Mutating a minibinder against Protein SCO1/2

The target was Protein SCO1/2 from Methylomagnum ishizawai, possibly a single domain of it: MLCACLAIAAGLSRCQPPQGALPELRSGVLLPRPRPLDPAGLVLDDGAPLADFLGRGWWTVVFTGYTHCPDACPTTLAQLARARSLPGAGGVRVLFLSVDPGRDTPERLGLYVRHFDPGFRAATGPAGRVAAFVAGLGAAFQQVGDGGNYRVDHSTALILVDPLGRLAGYLTPPFTPETLAADLGAVAAMP

The starting design was a 63-residue minibinder: YSEEFEEMYYIFKQMAKKRKRNGGNFDDLFIDMKIFSKQFDDEEEAKELRKELEKFFYKIKKR

Predicted structure:
């Protein structure tokens, strides 16, 4: 593959890396063209802006969920924690994005995710900003029921965010710690 | 079809194939596809995307 920066006489852009075939993942699908994301207005579990965290040279797995989720969220977080203990996968960050900011405070989210892995982070924010960000991930959520005992239906695929903070792909269930670790390791090894 | 249509069709087809290979169910993938398709600017393309993906999902689910 030829370098895309053939005309550099004016001091223009750097040579881009060759566009190679994307790795074949066990449960994952990578976008041919990563898409920009807008984390503005969202905050991490410690109150810091999400914009200062996403990308920044790291791959991040984003899991959309909420703390009142009775089964799928804790199961997936436990699988991610076990996967991160396997060879090759420890360099990928995990972000739990709450789609239920009315019940999930940043402090509660932090306590929740650290129960599974002390390195996990969480984020949420004003409901409109959460909805916009989740739409940008290519995912969705919907409150079902009313009153204080509602649930939130949400996408079960995990979202891959690349080191530049862009939407780069998805991992689709079912998961095991082994298939997660293999896919995360393959993604982290990409040039 | 638009570039957005082709890309989303590819992504959801690949997710369905991987769920089939790995023994997963498709129920939430149908829901995700319907919700995601509502974000298309072109409602006629969104309807066509849903129609084509539903056909594919049912076909691969029954294999």

The target's site combined strand residues, including Val29, Leu167 and Tyr170, with loops bearing Arg33, Arg35, Ala140, Ser155, Thr156 and Thr172 to Pro174. All structures and binding outcomes here were predicted by computer rather than measured. Mutations always refer to the binder, and each variant was compared with the working design, the best so far, initially the starting sequence.

The first variant, p.Met15Asn/p.Arg19Asn/p.Asn22Gln, altered helix 1. Met15 had rested on target Thr172, Arg19 had hydrogen-bonded to target Thr156 and Thr172, and Asn22 to the backbone of target Arg26. The variant was predicted to bind far worse and could not be placed reliably. Asparagine may have lacked methionine's nonpolar surface or arginine's reach.

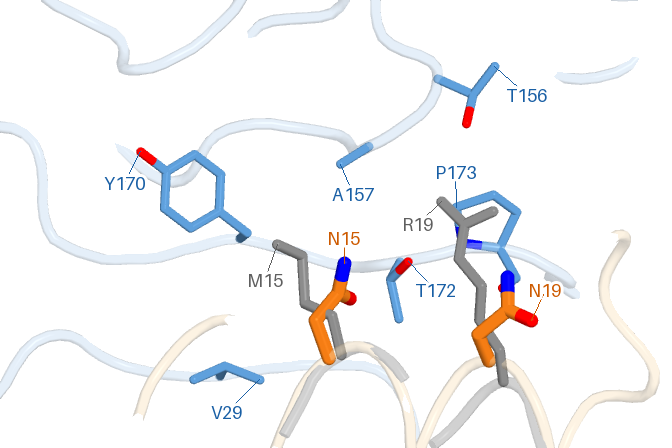
The p.Met15Asn/p.Arg19Asn mutations near target Thr156, Thr172 and Pro173, overlaid on the earlier pose, with old side chains gray, new ones orange and target residues blue. In every panel, a dashed line is a polar contact in that particular model; the text counts only contacts that most of the models share.

In p.Glu7Gly/p.Lys18Ala/p.Asp32Ser, the replaced Glu7 and Lys18 of helix 1 had formed salt bridges with target Arg35 and Glu24, respectively, while Asp32 of helix 2 had hydrogen-bonded to target Ser155. On predicted binding, the advantage went to the working design. The variant's position was uncertain; lost charge pairing, or glycine loosening the helix, could have contributed.

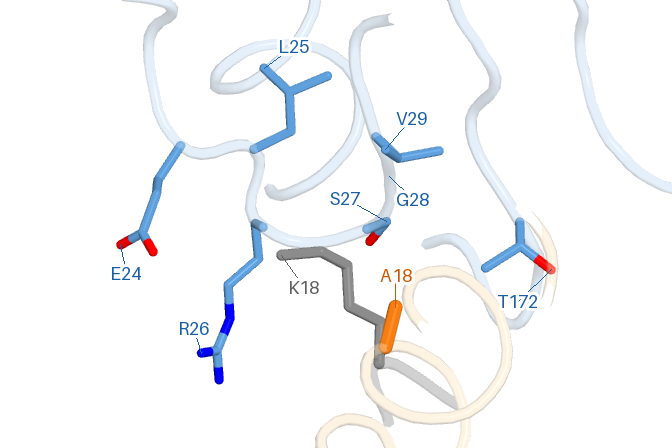
The p.Lys18Ala mutation near target Glu24, Leu25, Ser27 and Val29.

Next came p.Lys18Phe/p.Asp28Asn/p.Ile35Val. Lys18 had also donated a hydrogen bond to the backbone of target Leu25; on helix 2, Asp28 had bonded to target Thr156 and Ile35 had touched target Ala140. One would expect this variant to bind much more weakly. No dependable arrangement emerged. Phenylalanine cannot supply lysine's polar bonds, although the other mutations may also have mattered.

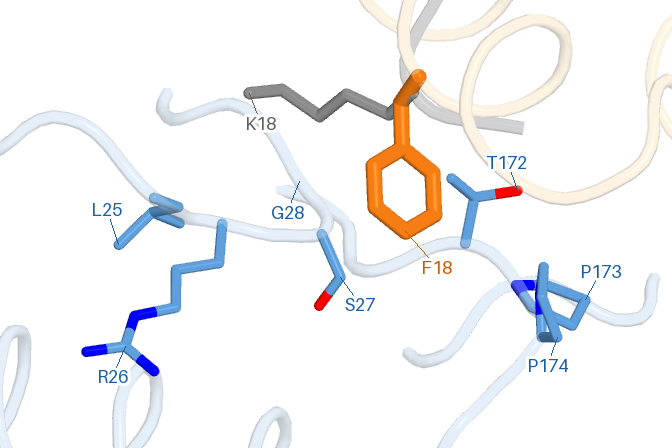
The p.Lys18Phe mutation near target Leu25, Arg26 and Ser27.

The p.Met15Ala/p.Asp32Asn variant changed the side chains meeting target Thr172 and Ser155, one on each helix. Computed binding dropped sharply, and the binder's placement was unresolved. Alanine offers little packing surface, and neutral asparagine generally accepts hydrogen bonds less strongly than aspartate; either change might have been costly.

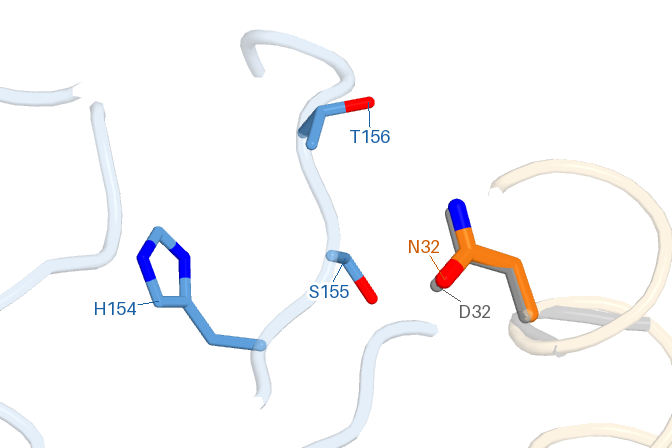
The p.Asp32Asn mutation near target His154, Ser155 and Thr156, overlaid on the earlier pose.

With p.Ile11Val/p.Asn22Ala, helix 1 was trimmed where Ile11 had lain against target Leu31 and Tyr170, and Asn22 had met target Arg26 and Pro174. Predicted affinity showed no real departure from the working design, which was retained. Val11 kept those nonpolar partners and added target Val29. Ala22 still touched target Pro174 without the Arg26 hydrogen bond, suggesting that bond was dispensable here.

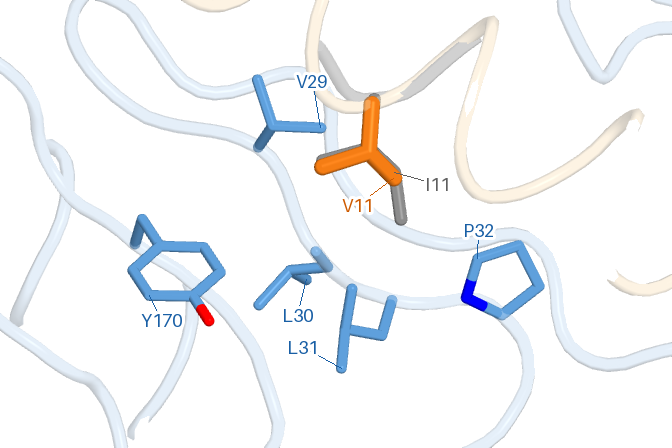
The p.Ile11Val mutation near target Val29, Leu31 and Tyr170, with the old binder overlaid on the new pose.

The p.Glu3Arg/p.Glu4Asp/p.Ile35Ala variant involved both helices. Glu3 had paired with target Arg33, Glu4 had only grazed target Arg35, and Ile35 had contacted target Ala140. It was predicted to bind better and became the working design. Asp4 formed salt bridges with both target arginines, and Ala35 still reached target Ala140. The new pairing may have outweighed the repulsion between binder Arg3 and target Arg33, but no mutation was tested alone.

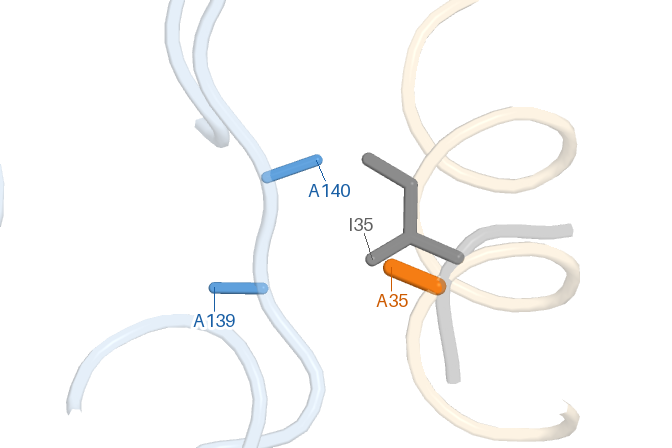
The p.Ile35Ala mutation near target Ala139 and Ala140, with the old binder overlaid on the new pose.

On this background, p.Glu7Lys/p.Lys18Phe replaced Glu7, now paired with target Arg33 and Arg35, and Lys18, still bonded to target Glu24 and Leu25. The modelled comparison strongly favored the working design, and gave no trustworthy geometry for the variant. Lys7 would bring positive charge toward the target's arginines, while Phe18 would again forfeit polar bonds.

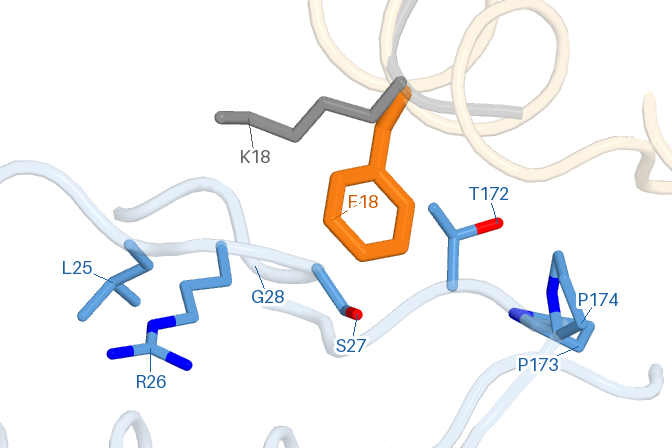
The p.Lys18Phe mutation near target Leu25, Arg26 and Ser27, overlaid on the earlier pose.

In p.Asp4Phe/p.Asn22Leu/p.Phe36Glu, Asp4 had engaged the target arginines, Asn22 had touched target Pro174, and Phe36 of helix 2 had covered target Gly138 and Leu167. Much weaker binding would be expected of this variant, whose docking remained uncertain. Removing an acid from a basic patch and putting one against a nonpolar patch were both plausible causes.

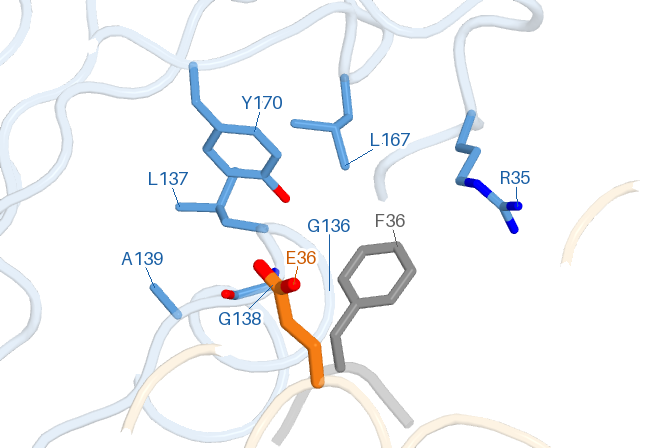
The p.Phe36Glu mutation near target Arg35, Gly138 and Leu167, overlaid on the earlier pose.

The p.Arg3Glu/p.Asp4Glu/p.Glu7Ile variant reworked the start of helix 1, where Arg3 had sat beside target Arg33, and Asp4 and Glu7 had each paired with target Arg33 and Arg35. Predicted binding fell. Glu3 paired with target Arg33 and Glu4 with target Arg35, but Ile7 merely touched target Pro32. Relieving the repulsion at position 3 apparently did not make up for the lost salt bridges.

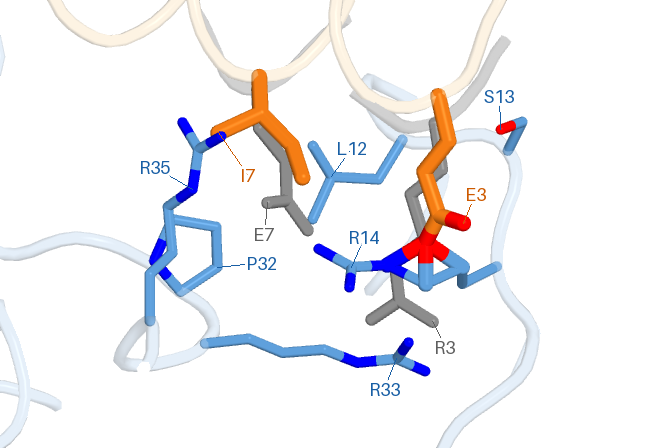
The p.Arg3Glu/p.Glu7Ile mutations near target Pro32, Arg33 and Arg35.

Then came p.Met8Leu/p.Gly23Leu/p.Asp32Glu. Met8 of helix 1 had brushed target Arg35, Gly23 in the connecting loop had skimmed target Pro174, and Asp32 had bonded to target Ser155. Computed affinity declined steeply, with no reliable model of the complex. Leucine might have strained a turn suited to glycine, or glutamate might have been too long for the serine contact.

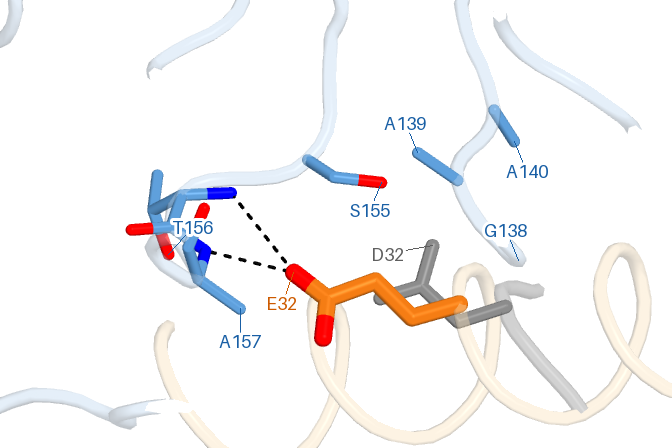
The p.Asp32Glu mutation near target Ala140, Ser155 and Thr156.

The p.Arg21Asn/p.Ala35Pro variant replaced Arg21 of helix 1, in marginal contact with target Leu25 and Arg26, and Ala35, beside target Ala140. It was predicted to bind worse. Asn21 had no lasting partner, and Pro35 touched target Gly138 through Ala140. Binder Asp32 gained a hydrogen bond to target Thr156, but binder Asp28 lost its bonds there. Proline, lacking a backbone hydrogen-bond donor, may have distorted helix 2.

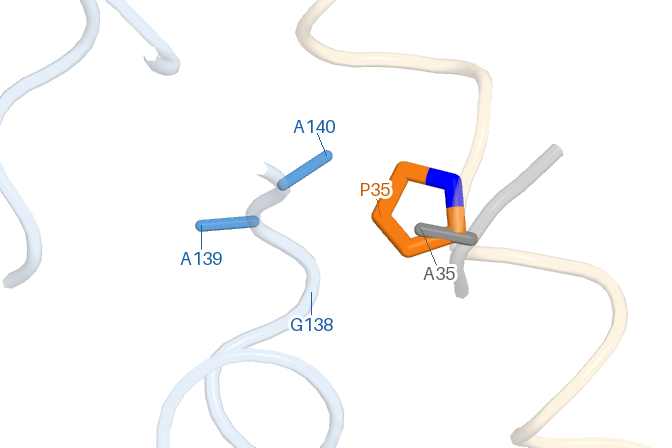
The p.Ala35Pro mutation near target Gly138, Ala139 and Ala140.

In p.Glu7Tyr/p.Gln14Ile/p.Lys18Asp, all on helix 1, Glu7 had paired with the target arginines, Gln14 had leaned on target Val29, and Lys18 had paired with target Glu24. The working design held a large predicted advantage, and the variant could not be positioned with confidence. Tyr7 would give up salt bridges and Asp18 could repel target Glu24, leaving the effect of Ile14 unknown.

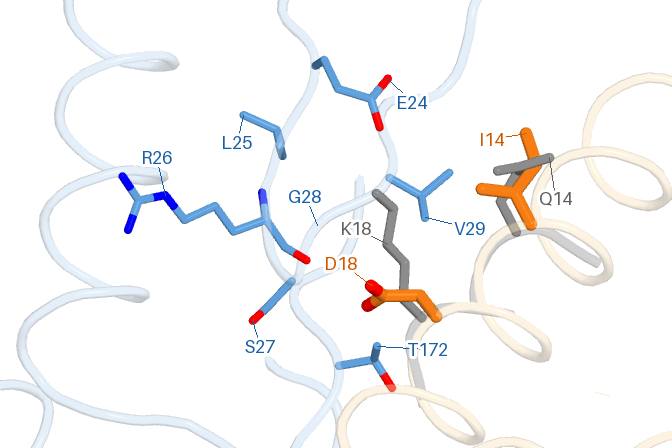
The p.Gln14Ile/p.Lys18Asp mutations near target Glu24, Leu25 and Val29, overlaid on the earlier pose.

The p.Arg3Glu/p.Ile11Val variant changed Arg3, next to target Arg33, and Ile11, nestled among target Val29, Leu31 and Tyr170. One would expect it to bind about as tightly as the working design, which stayed in place. Val11 kept the same partners, suggesting that either branched side chain fitted. Glu3 restored a salt bridge to target Arg33 without evident net benefit.

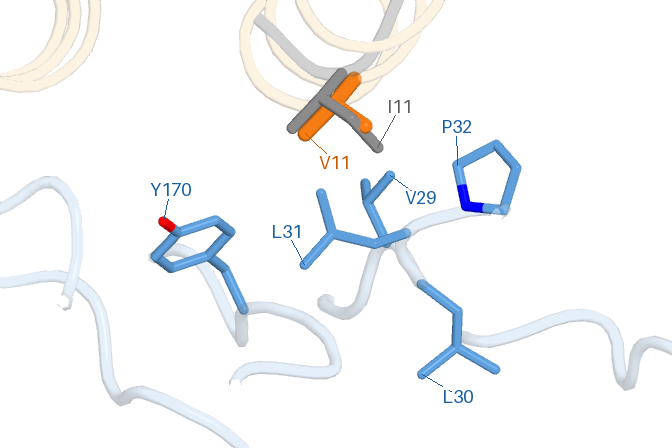
The p.Ile11Val mutation near target Val29, Leu31 and Tyr170.

For p.Arg3Glu/p.Asp32Thr, the original partners were target Arg33 and Ser155, respectively. Modelled binding dropped. Glu3 again made its salt bridge and Thr32 kept a hydrogen bond to target Ser155, so the contacts did not explain the decline. Since Glu3 had been tolerated alongside Val11, losing the charge at position 32 was a possible cause, though it was not isolated.

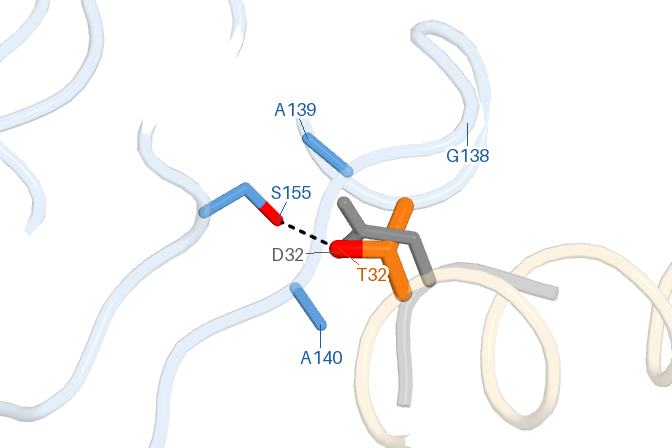
The p.Asp32Thr mutation near target Ala140 and Ser155.

The p.Glu7Asp/p.Phe40Leu variant shortened Glu7, which had met target Pro32, Arg33 and Arg35, and replaced Phe40, a loop residue with no persistent target partner. Predicted affinity improved greatly, and this became the working design. Asp7 kept target Pro32 and Arg33, while binder Asp4 now paired only with target Arg35. Binder Tyr10 and Ile11 gained contacts with target Pro32 and Leu30, respectively, and binder Gln39 lost its bond to the backbone of target Ala135. The shorter acid may have let helix 1 settle closer, but Leu40, though still without a steady target contact, could have acted indirectly.

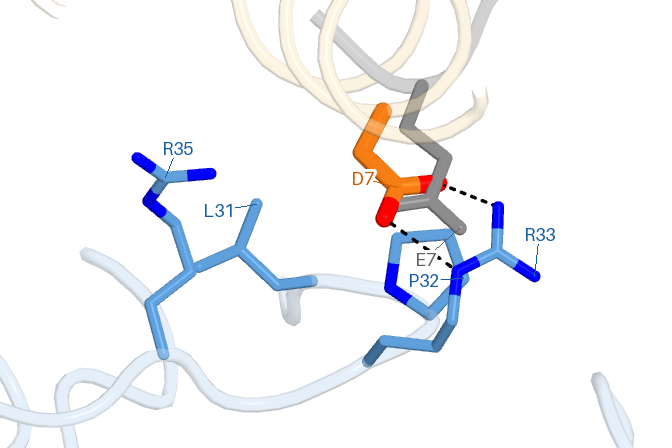
The p.Glu7Asp mutation near target Pro32, Arg33 and Arg35.

That variant was the best overall, with a confidently modelled interface and far better predicted binding than the start. It carried p.Glu3Arg/p.Glu4Asp/p.Glu7Asp/p.Ile35Ala/p.Phe40Leu: YSRDFEDMYYIFKQMAKKRKRNGGNFDDLFIDMKAFSKQLDDEEEAKELRKELEKFFYKIKKR

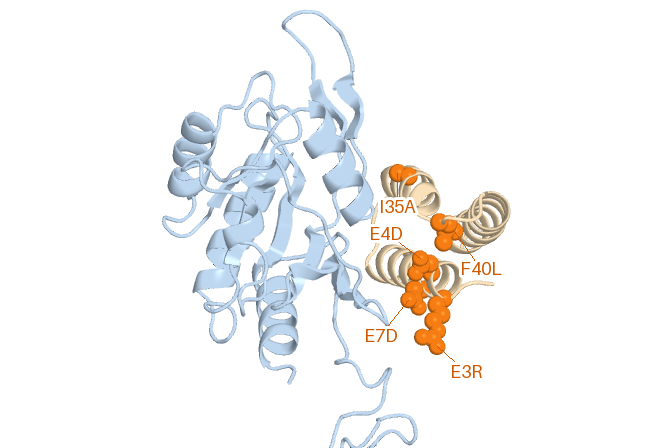
The final complex, with the target pale blue, the binder pale orange and side chains differing from the start as orange spheres.

Mutations always came in groups, so the preferences of single positions remained inferences. On binder helix 1, the predictions favored aspartates at 4 and 7 facing target Arg35 and Arg33, with either charge tolerated at 3. They favored isoleucine or valine at 11 and methionine at 15 over the nonpolar surface around target Val29 and Tyr170. Long, basic Lys18 and Arg19 suited the backbone of target Leu25 and the Thr172 region. On helix 2, they favored Asp28 and Asp32 for hydrogen bonds to target Thr156 and Ser155, and Phe36 against target Gly138 and Leu167, with alanine sufficient at 35. The changes to avoid, on these predictions, were removing the acid at 7, replacing Met15, Lys18 or Asp32, putting proline at 35, and placing a charge at 36.